Biochemist: The target is the molybdopterin synthase sulfur carrier subunit from an Alphaproteobacteria bacterium.

Target sequence: MSGSITLTVNLFGAFRGHENGKPLTLSLPHGATLVQARSALKAALNDHPLIDDSALADETQILPEDAVFERDTQLAILPPVCGG

Starting nanobody, numbered sequentially along the chain: QVQLVESGGGLVQAGGSLRLSCAVSGRLSGLSTIGWFRQAPGKEREFVATINWARGVTLYADSVKGRFTISRDTAKNMVFLQMNSLKIEDTALYYCAVEIIYVDRSPFKIIDEFYWGQGTQVTVSS

Structure prediction before any mutation:
Amino acid sequence: MSGSITLTVNLFGAFRGHENGKPLTLSLPHGATLVQARSALKAALNDHPLIDDSALADETQILPEDAVFERDTQLAILPPVCGG
Amino acid sequence: QVQLVESGGGLVQAGGSLRLSCAVSGRLSGLSTIGWFRQAPGKEREFVATINWARGVTLYADSVKGRFTISRDTAKNMVFLQMNSLKIEDTALYYCAVEIIYVDRSPFKIIDEFYWGQGTQVTVSS
């Protein structure tokens, strides 16, 4: 059960200016939490000021803040948007 | 759906200033990023500056940092580009653009859409 997983994070909105919008890869321990993933994203994105206001989503949903990652996962980070 | 109208371009001497405006209207639900891009003759379109609508967070291309300032007026749905210390190499057609992001639920899918204005010409002479 120990080991690492890879999160591949697709960048949207304000985050597209980093690395020409190419996805980021994060290597995290198996069972890493969303909080740990967000912390790793901050490091990779040079503490981008929108990260704490942003949603993370997988292929099926916007993730709850208590989500954990047990396998390699494709994610998106979505910046705050204007409501209708 | 979303309409963008740029204004403020023109002819200016090197070292001068211009202020570009972009009026945004239509369906704005999902508006994430609005910004300015430019295309000089014979070159590819390049990023100039963006602002996140909800939070006002900005990002600038290195070539304009310290000289250009993007800002927004949320009451009037306008975005501005203040261009100071203009150089001949800033000559280009300047576009306002927006990104709309929303989630489709059957099936779950993140959709992003981009809308572009017609552009406003900036010409810097020596």
């Amino acid at each position: 059960m120990s080991g690492s997983i890879t999160l591949t994070v697709n960048l949207f909105g304000a985050f597209r200016g980093h690395e020409n919008g190419k996805p980021l890869t994060l290597s995290l321990p198996h069972g890493a939490t969303l909080v740990q993933a967000r912390s790793a994203l901050k490091a990779a994105l040079n503490d981008h000021p929108l990260i704490d206001d942003s949603a993370l989503a997988d292929e099926t949903q916007i993730l709850p803040e208590d989500a954990v990652f047990e396998r390699d996962t494709q994610l998106a980070i979505l910046p705050p948007v204007c409501g209708g | 759906q979303v309409q963008l109208v740029e204004s403020g371009g023109g002819l200016v001497q090197a070292g001068g200033s211009l202020r570009l405006s972009c009026a945004v209207s239509g369906r704005l639900s999902g508006l994430s990023t609005i910004g300015w891009f430019r295309q000089a003759p014979g070159k590819e379109r390049e990023f100039v500056a963006t602002i996140n609508w909800a939070r006002g967070v900005t990002l600038y291309a290195d070539s304009v940092k310290g000289r250009f300032t993007i800002s927004r007026d949320t009451a009037k749905n306008m975005v501005f580009l203040q261009m100071n210390s203009l150089k001949i190499e800033d000559t280009a057609l300047y576009y306002c653009a927006v990104e709309i992001i929303y989630v489709d639920r059957s099936p779950f899918k993140i959709i992003d859409e981009f809308y572009w204005g017609q552009g406003t010409q900036v010409t810097v002479s020596s």

Structural biologist: Every structure here, and every gain, loss or lack of change, is computed rather than measured.

Biochemist: What does Leu31→Ile do in the binder's CDR1?

Structural biologist: It is predicted to stabilize the complex, and this variant becomes the best design so far. Both residues make a backbone-to-backbone hydrogen bond with the target's Cys82, so the contacts don't explain the gain. Isoleucine branches close to the backbone and may help hold it in a bonding conformation.

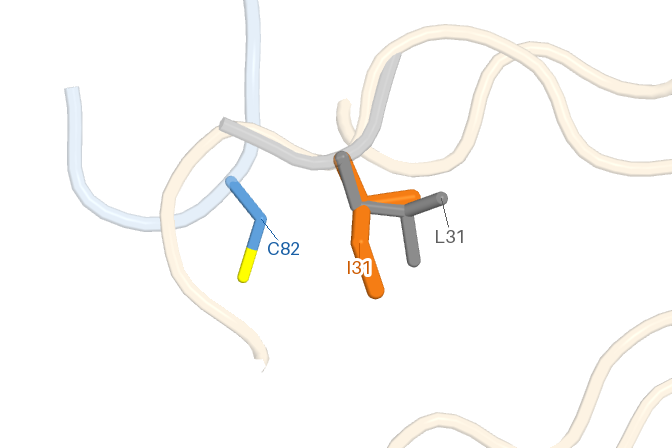
Leu31→Ile beside the target's Cys82, with the old side chain gray, the new one orange and target residues blue. The close-ups each come from a single predicted structure, whose polar contacts are dashed; a bond that most other predictions lack is treated as absent in the text.

Biochemist: And Thr33→Asp, in the same loop?

Structural biologist: Predicted affinity is essentially unchanged, so threonine stays. Aspartate preserves the hydrogen bond to the backbone of the target's Ala14 and rests against Gly13 and Ala14. Either small polar side chain seems able to serve this loop.

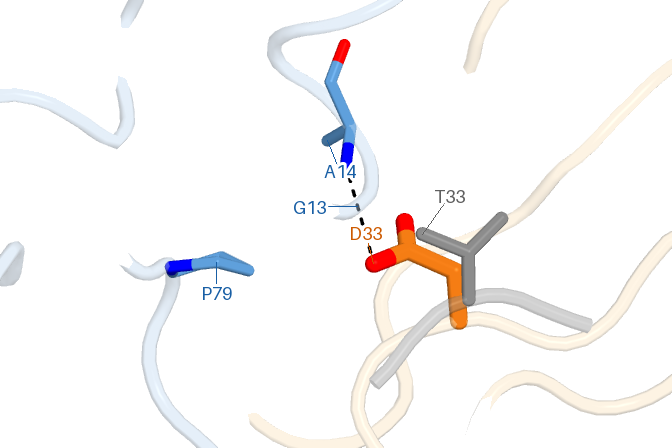
Thr33→Asp with the target's Gly13, Ala14 and Pro79.

Biochemist: What about Leu59→Ile in CDR2?

Structural biologist: That is computed to be strongly unfavorable, and it is dropped. Leucine only grazes the target's Gly17, while isoleucine grazes Ala14 instead. Such faint contacts don't account for so large a loss.

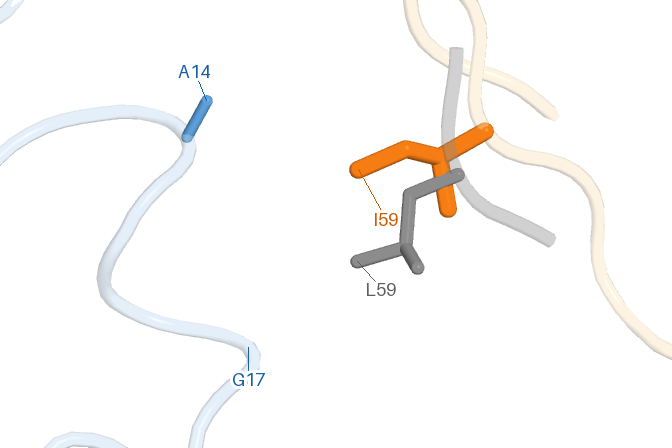
Leu59→Ile with the target's Ala14 and Gly17.

Biochemist: How does Ser32→Asn + Ala54→Pro + Phe108→Met + Ile110→Met fare?

Structural biologist: Predicted affinity decreases sharply, and the set is discarded. The variant cannot be placed reliably on the target. In the best design so far, Ser32 and Ala54 lie near the target's Pro80, while in CDR3 Phe108 covers the target's Ala57 and Glu59 through Ile62, and Ile110 meets its Phe12 and Leu78. Flexible methionines might fill those sites less snugly, but no single substitution can be blamed.

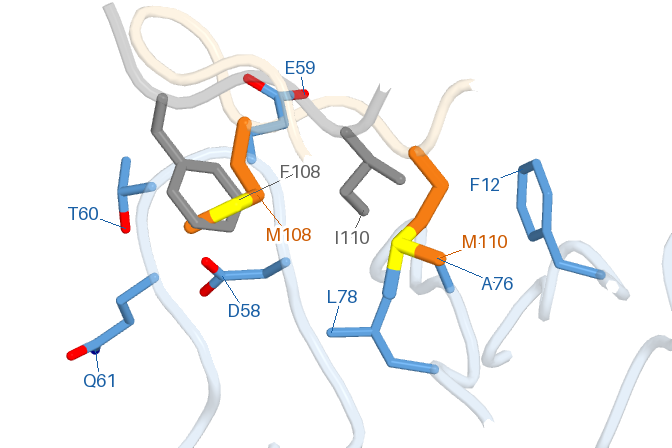
Phe108→Met and Ile110→Met with the target's Phe12, Asp58 through Gln61, Ala76 and Leu78.

Biochemist: What happens with Phe108→Tyr?

Structural biologist: It is predicted to destabilize the complex greatly, so phenylalanine remains. Tyrosine still lies along the target's Glu59, Thr60 and Gln61, but loses Ala57 and Ile62. The added hydroxyl needs both room and a hydrogen-bonding partner, and it probably pushes the ring away from those nonpolar residues.

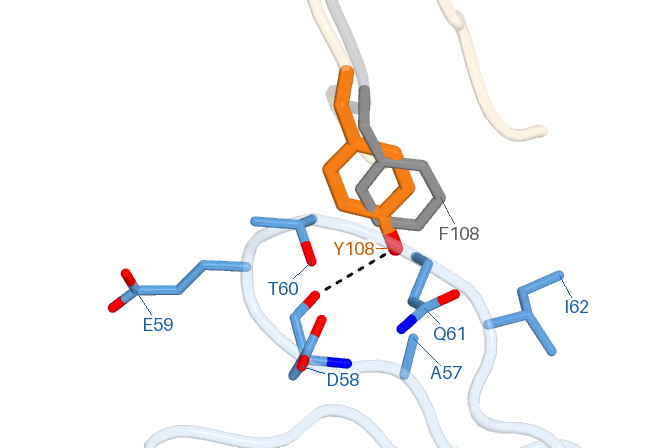
Phe108→Tyr with the target's Ala57 through Ile62.

Biochemist: And Ser32→Phe in CDR1?

Structural biologist: Predicted affinity decreases steeply, and serine is retained. Serine sits lightly between the target's Gly13 and Ala14 on one hand and Pro79 through Val81 on the other. Phenylalanine finds no lasting contact, and the binder's Ala54 also loses the target's Pro80. The space is probably too tight for a ring.

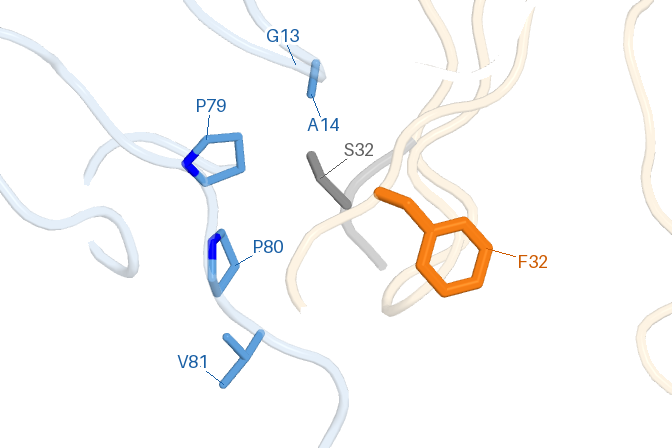
Ser32→Phe with the target's Gly13, Ala14 and Pro79 through Val81.

Biochemist: What does Leu59→Tyr give?

Structural biologist: It is computed to be unfavorable and is not kept. Like leucine, tyrosine just brushes the target's Gly17, but the binder's Phe114 loses contact with the target's Arg16. With both isoleucine and tyrosine doing worse, leucine's shape may matter to the binder's own packing, though the contacts leave that open.

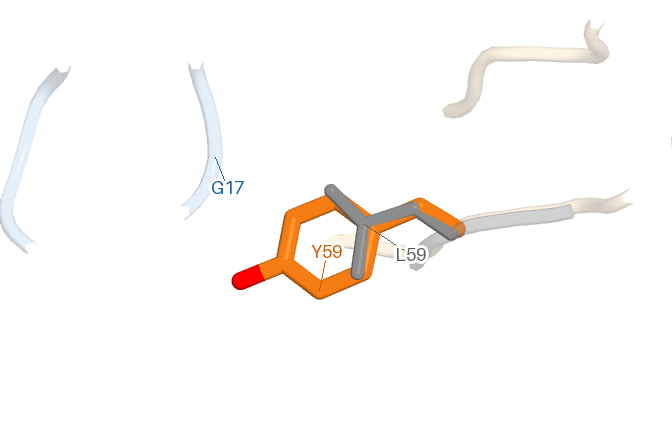
Leu59→Tyr beside the target's Gly17.

Biochemist: How about Glu99→Asp in CDR3?

Structural biologist: Predicted affinity decreases, so glutamate stays. Aspartate keeps the salt bridge to the target's Arg16, but merely touches Gly13, whose backbone glutamate holds by a hydrogen bond. The surroundings shift too. The binder's Ser32 gains a hydrogen bond to the target's Pro80 backbone, while Thr33 loses its bond to Ala14, and Ala54 and Arg55 part from the target's Pro80 and Leu50, respectively. Glutamate's extra carbon apparently lets it reach Arg16 and Gly13 together.

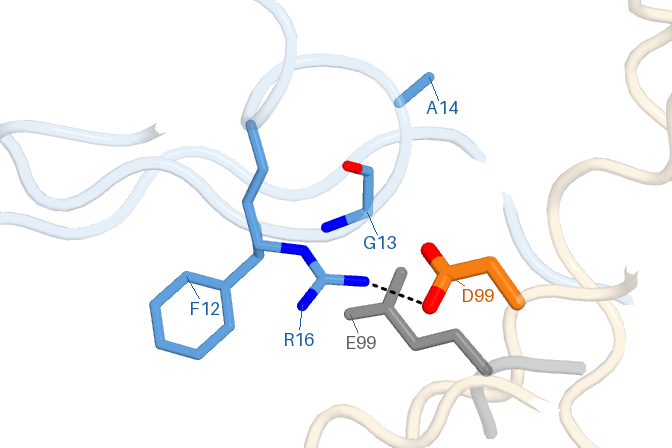
Glu99→Asp with the target's Phe12, Gly13, Ala14 and Arg16.

Biochemist: What about Ala54→Pro by itself?

Structural biologist: This substitution is predicted to stabilize the complex and joins Ile31 in the best design so far. Alanine touches the target's Pro80, and proline extends that contact to Val81. Its ring offers more nonpolar surface to these hydrophobic residues and may also stiffen CDR2. The earlier combination containing it therefore probably suffered from its other substitutions.

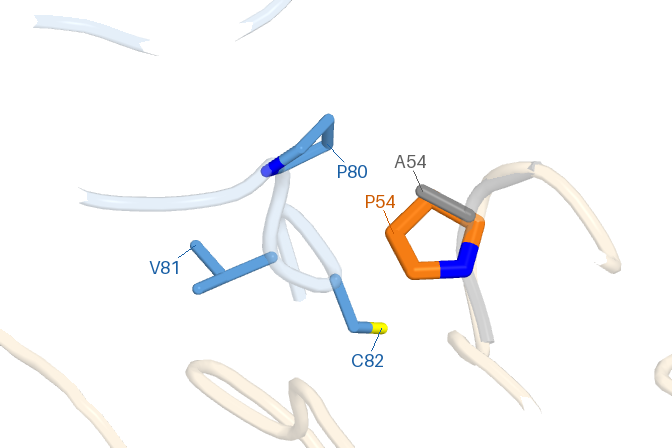
Ala54→Pro with the target's Pro80, Val81 and Cys82.

Biochemist: And Leu28→Thr in CDR1?

Structural biologist: It is computed to be neutral, and leucine stays. Either residue makes only glancing contact with the target's Cys82, which suggests that hydrophobic bulk contributes little at this edge.

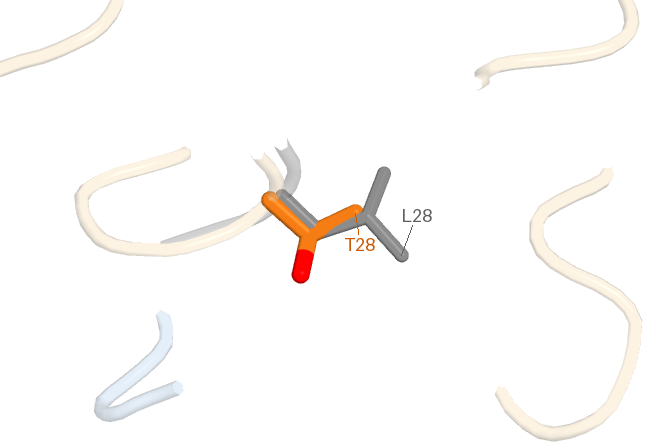
Leu28→Thr, with no target residue close enough to be drawn.

Biochemist: What is the effect of Asn52→Gly in CDR2?

Structural biologist: A large decrease in predicted affinity rules it out. Asparagine leans on the target's Leu50 and hydrogen-bonds to the backbone of Pro80. Glycine, having no side chain, does neither, and the binder's Thr33 also loses its bond to the target's Ala14. A new contact between the binder's Glu99 and the target's Gly13 evidently doesn't compensate.

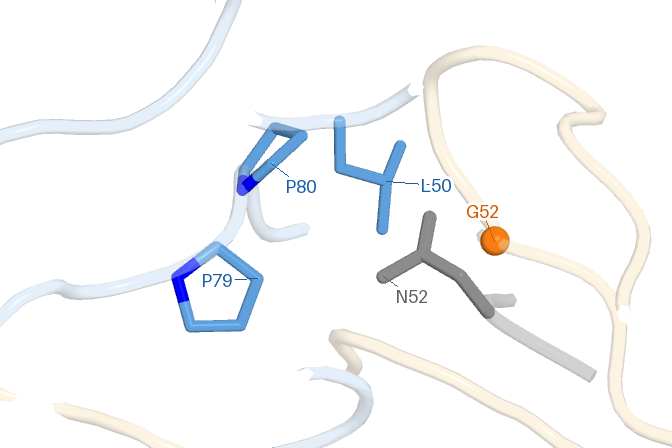
Asn52→Gly with the target's Leu50, Pro79 and Pro80.

Biochemist: How does Asp112→Met do in CDR3?

Structural biologist: It is predicted to destabilize the complex severely, so aspartate remains. Methionine preserves the contact with the target's Phe12 but cannot form the salt bridge to Arg16. The charge appears to be what counts, even with the binder's Glu99 available to pair with the same arginine.

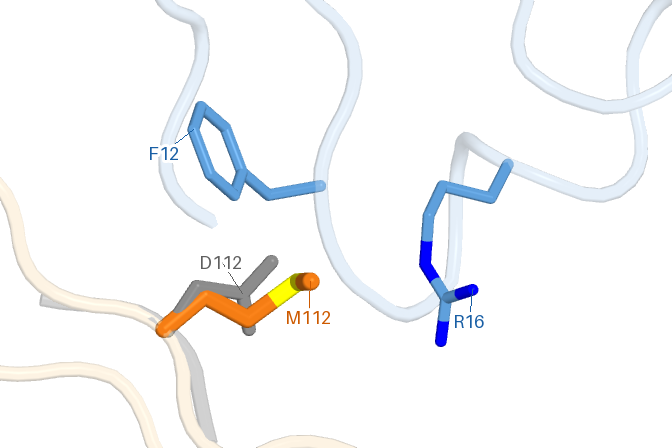
Asp112→Met with the target's Phe12 and Arg16.

Biochemist: What about Ser29→Asp + Pro54→Thr + Glu99→Met + Ile110→Pro?

Structural biologist: Together they are computed to be highly unfavorable, and none is adopted. No dependable binding arrangement emerges, so I can only reason from the old contacts. Ser29 skims the target's Cys82 through Gly84, and Pro54 rests on its Pro80 and Val81. Methionine cannot reproduce Glu99's salt bridge with the target's Arg16, and proline could bend CDR3 where Ile110 meets the target's Phe12 and Leu78. Their separate effects are unknown.

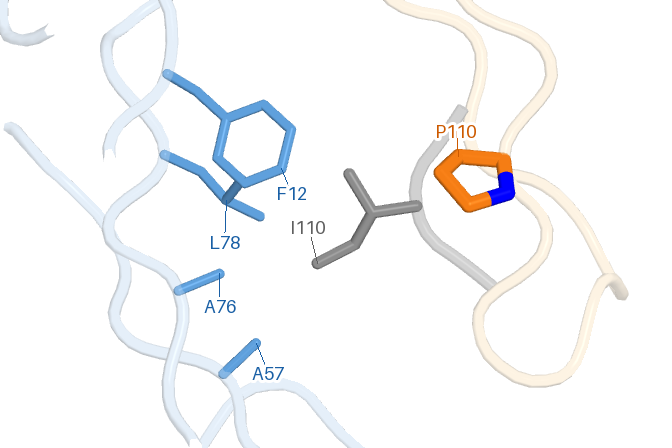
Ile110→Pro, with the variant laid onto the earlier design's pose, near the target's Phe12, Ala57, Ala76 and Leu78.

Biochemist: And Leu28→Thr + Thr33→Asp + Asn52→His + Asp104→Arg?

Structural biologist: Predicted affinity increases, and the whole set enters the best design so far. His52 keeps asparagine's contact with the target's Leu50 and its hydrogen bond to the Pro80 backbone, and now also lies against Pro80. Asp33 touches the target's Ala14 but lacks threonine's hydrogen bond there and its contact with Gly13. Thr28 still grazes the target's Cys82, and binder position 104 has no persistent contact before or after. The binder's Pro54 and Phe114 lose the target's Pro80 and Arg16, respectively.

Thr28 and Asp33 were each neutral alone, so histidine, a ring that can also hydrogen-bond, is a plausible contributor. But it is never isolated, and Arg104 or the combination could be responsible.

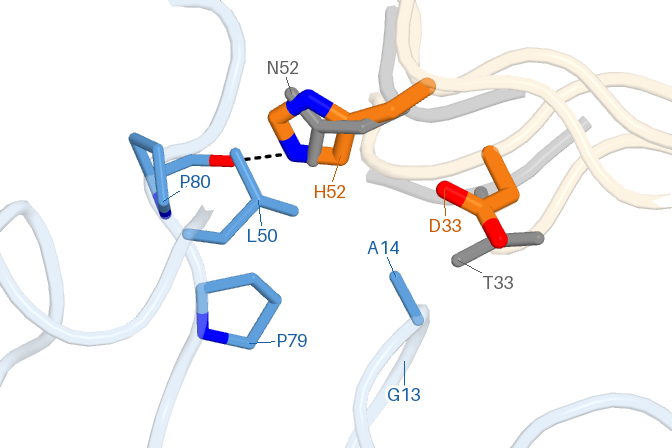
Asn52→His and Thr33→Asp with the target's Gly13, Ala14, Leu50, Pro79 and Pro80.

Biochemist: What does Ile31→Thr do?

Structural biologist: Predicted affinity holds about level, so isoleucine stays. Threonine maintains the backbone hydrogen bond with the target's Cys82 and adds some packing against it. Both residues branch near the backbone, unlike the original leucine, which suggests that shape matters more than hydrophobicity here.

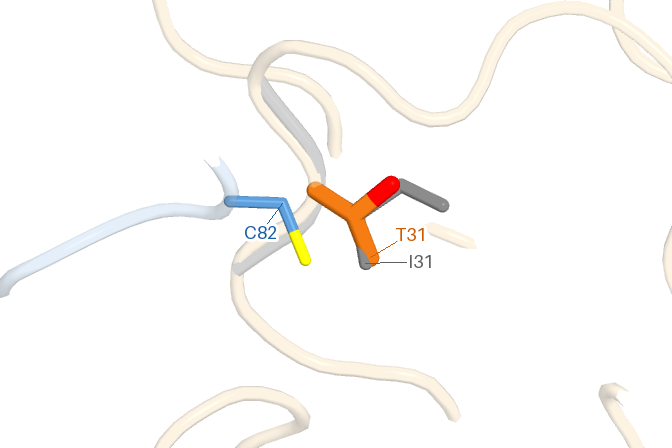
Ile31→Thr beside the target's Cys82.

Biochemist: How about Asp33→Gly + Arg55→Gly + Ile101→Glu + Phe108→Tyr?

Structural biologist: That set is predicted to destabilize the complex heavily and is left behind. Its position on the target is uncertain. The glycines remove the side chain that meets the target's Ala14, and the arginine that pairs with its Asp53 and lies over Leu50 and Pro80. Glu101 brings a charge to where isoleucine touches the target's nonpolar Phe12 and Pro79. Tyr108 was already strongly unfavorable alone, but the others' shares can't be separated.

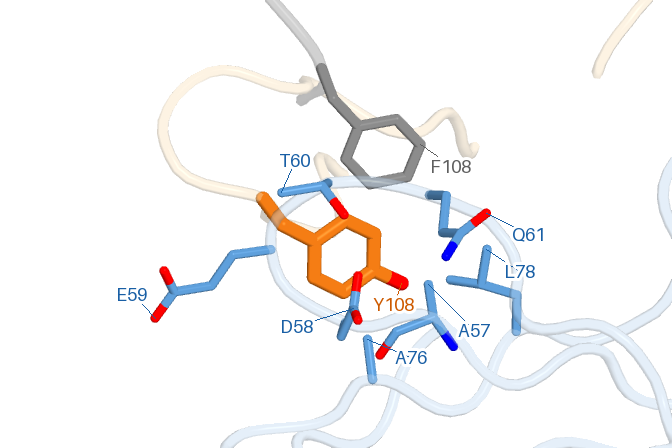
Phe108→Tyr, with the variant laid onto the earlier design's pose, near the target's Ala57 through Gln61, Ala76 and Leu78.

Biochemist: And Asp33→Arg?

Structural biologist: It is computed to be very unfavorable, so aspartate is retained. Aspartate fits against the target's Ala14, whereas the arginine variant has no trustworthy placement. Since threonine and aspartate both suit this position, arginine is probably too long, and its positive charge may be unwelcome on a loop that carries the target's Arg16.

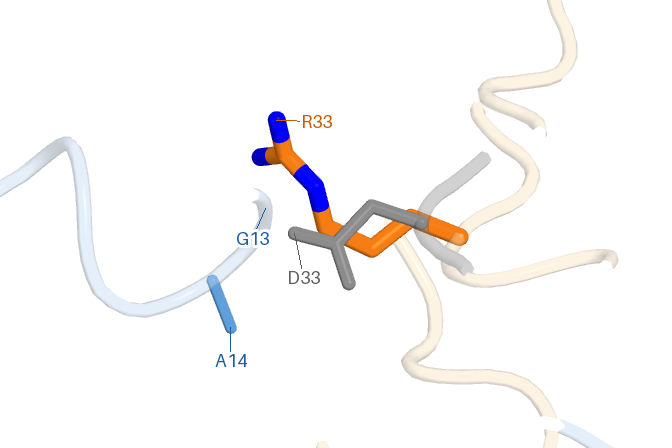
Asp33→Arg with the target's Gly13 and Ala14.

Biochemist: What happens with Ile101→Ala in CDR3?

Structural biologist: Predicted affinity decreases greatly, and isoleucine remains. Alanine gives up the target's Phe12 and Pro79 and only brushes Leu78 and Val81. The binder's Gly30 and Ile31 lose their backbone hydrogen bonds to the target's Cys82, and its Trp53 loses contact with that cysteine. New contacts, from the binder's Asp33 to the target's Gly13 and Ala14 backbone and from His52 to Pro79, don't make up for it. Isoleucine's bulk seems to seat the binder so that CDR1 can reach the target's tail.

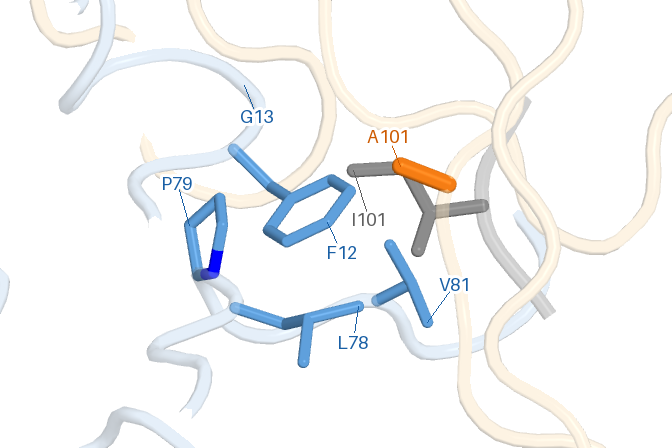
Ile101→Ala with the target's Phe12, Gly13, Leu78, Pro79 and Val81.

Biochemist: Which design comes out best overall?

Structural biologist: The one carrying Leu28→Thr + Leu31→Ile + Thr33→Asp + Asn52→His + Ala54→Pro + Asp104→Arg. Its predicted affinity is far above that of the starting nanobody, and its interface is modelled with confidence.

Its sequence is: QVQLVESGGGLVQAGGSLRLSCAVSGRTSGISDIGWFRQAPGKEREFVATIHWPRGVTLYADSVKGRFTISRDTAKNMVFLQMNSLKIEDTALYYCAVEIIYVRRSPFKIIDEFYWGQGTQVTVSS

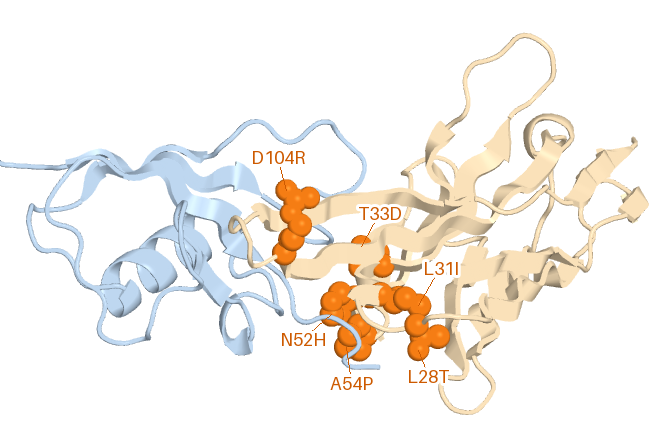
The whole final complex, with the target pale blue, the binder pale orange and side chains that differ from the start as orange spheres.

Biochemist: So what does this target want from a binder?

Structural biologist: The predictions favor nonpolar CDR3 side chains: Ile101 and Ile110 around the target's Phe12, Leu78 and Pro79, and Phe108 along its Ala57 and Glu59 through Ile62. They also favor acids at binder positions 99 and 112 for the target's Arg16, with glutamate's length at 99.

In CDR2, they favor a residue at 52 that both packs and hydrogen-bonds to the target's Pro80 backbone, such as histidine or asparagine, and proline at 54 beside its Val81. The binder's Arg55 pairs with the target's Asp53, and Val57 covers its Pro49 and Leu50, though neither is varied alone. In CDR1, the backbone at 30 and 31 holds the target's Cys82, preferably with isoleucine or threonine at 31, while 32 and 33 suit small polar residues.

The predictions argue against bulk at binder positions 32 and 33, trimming 52 or 101, adding a hydroxyl at 108, removing the charge at 112, and replacing Leu59 with isoleucine or tyrosine.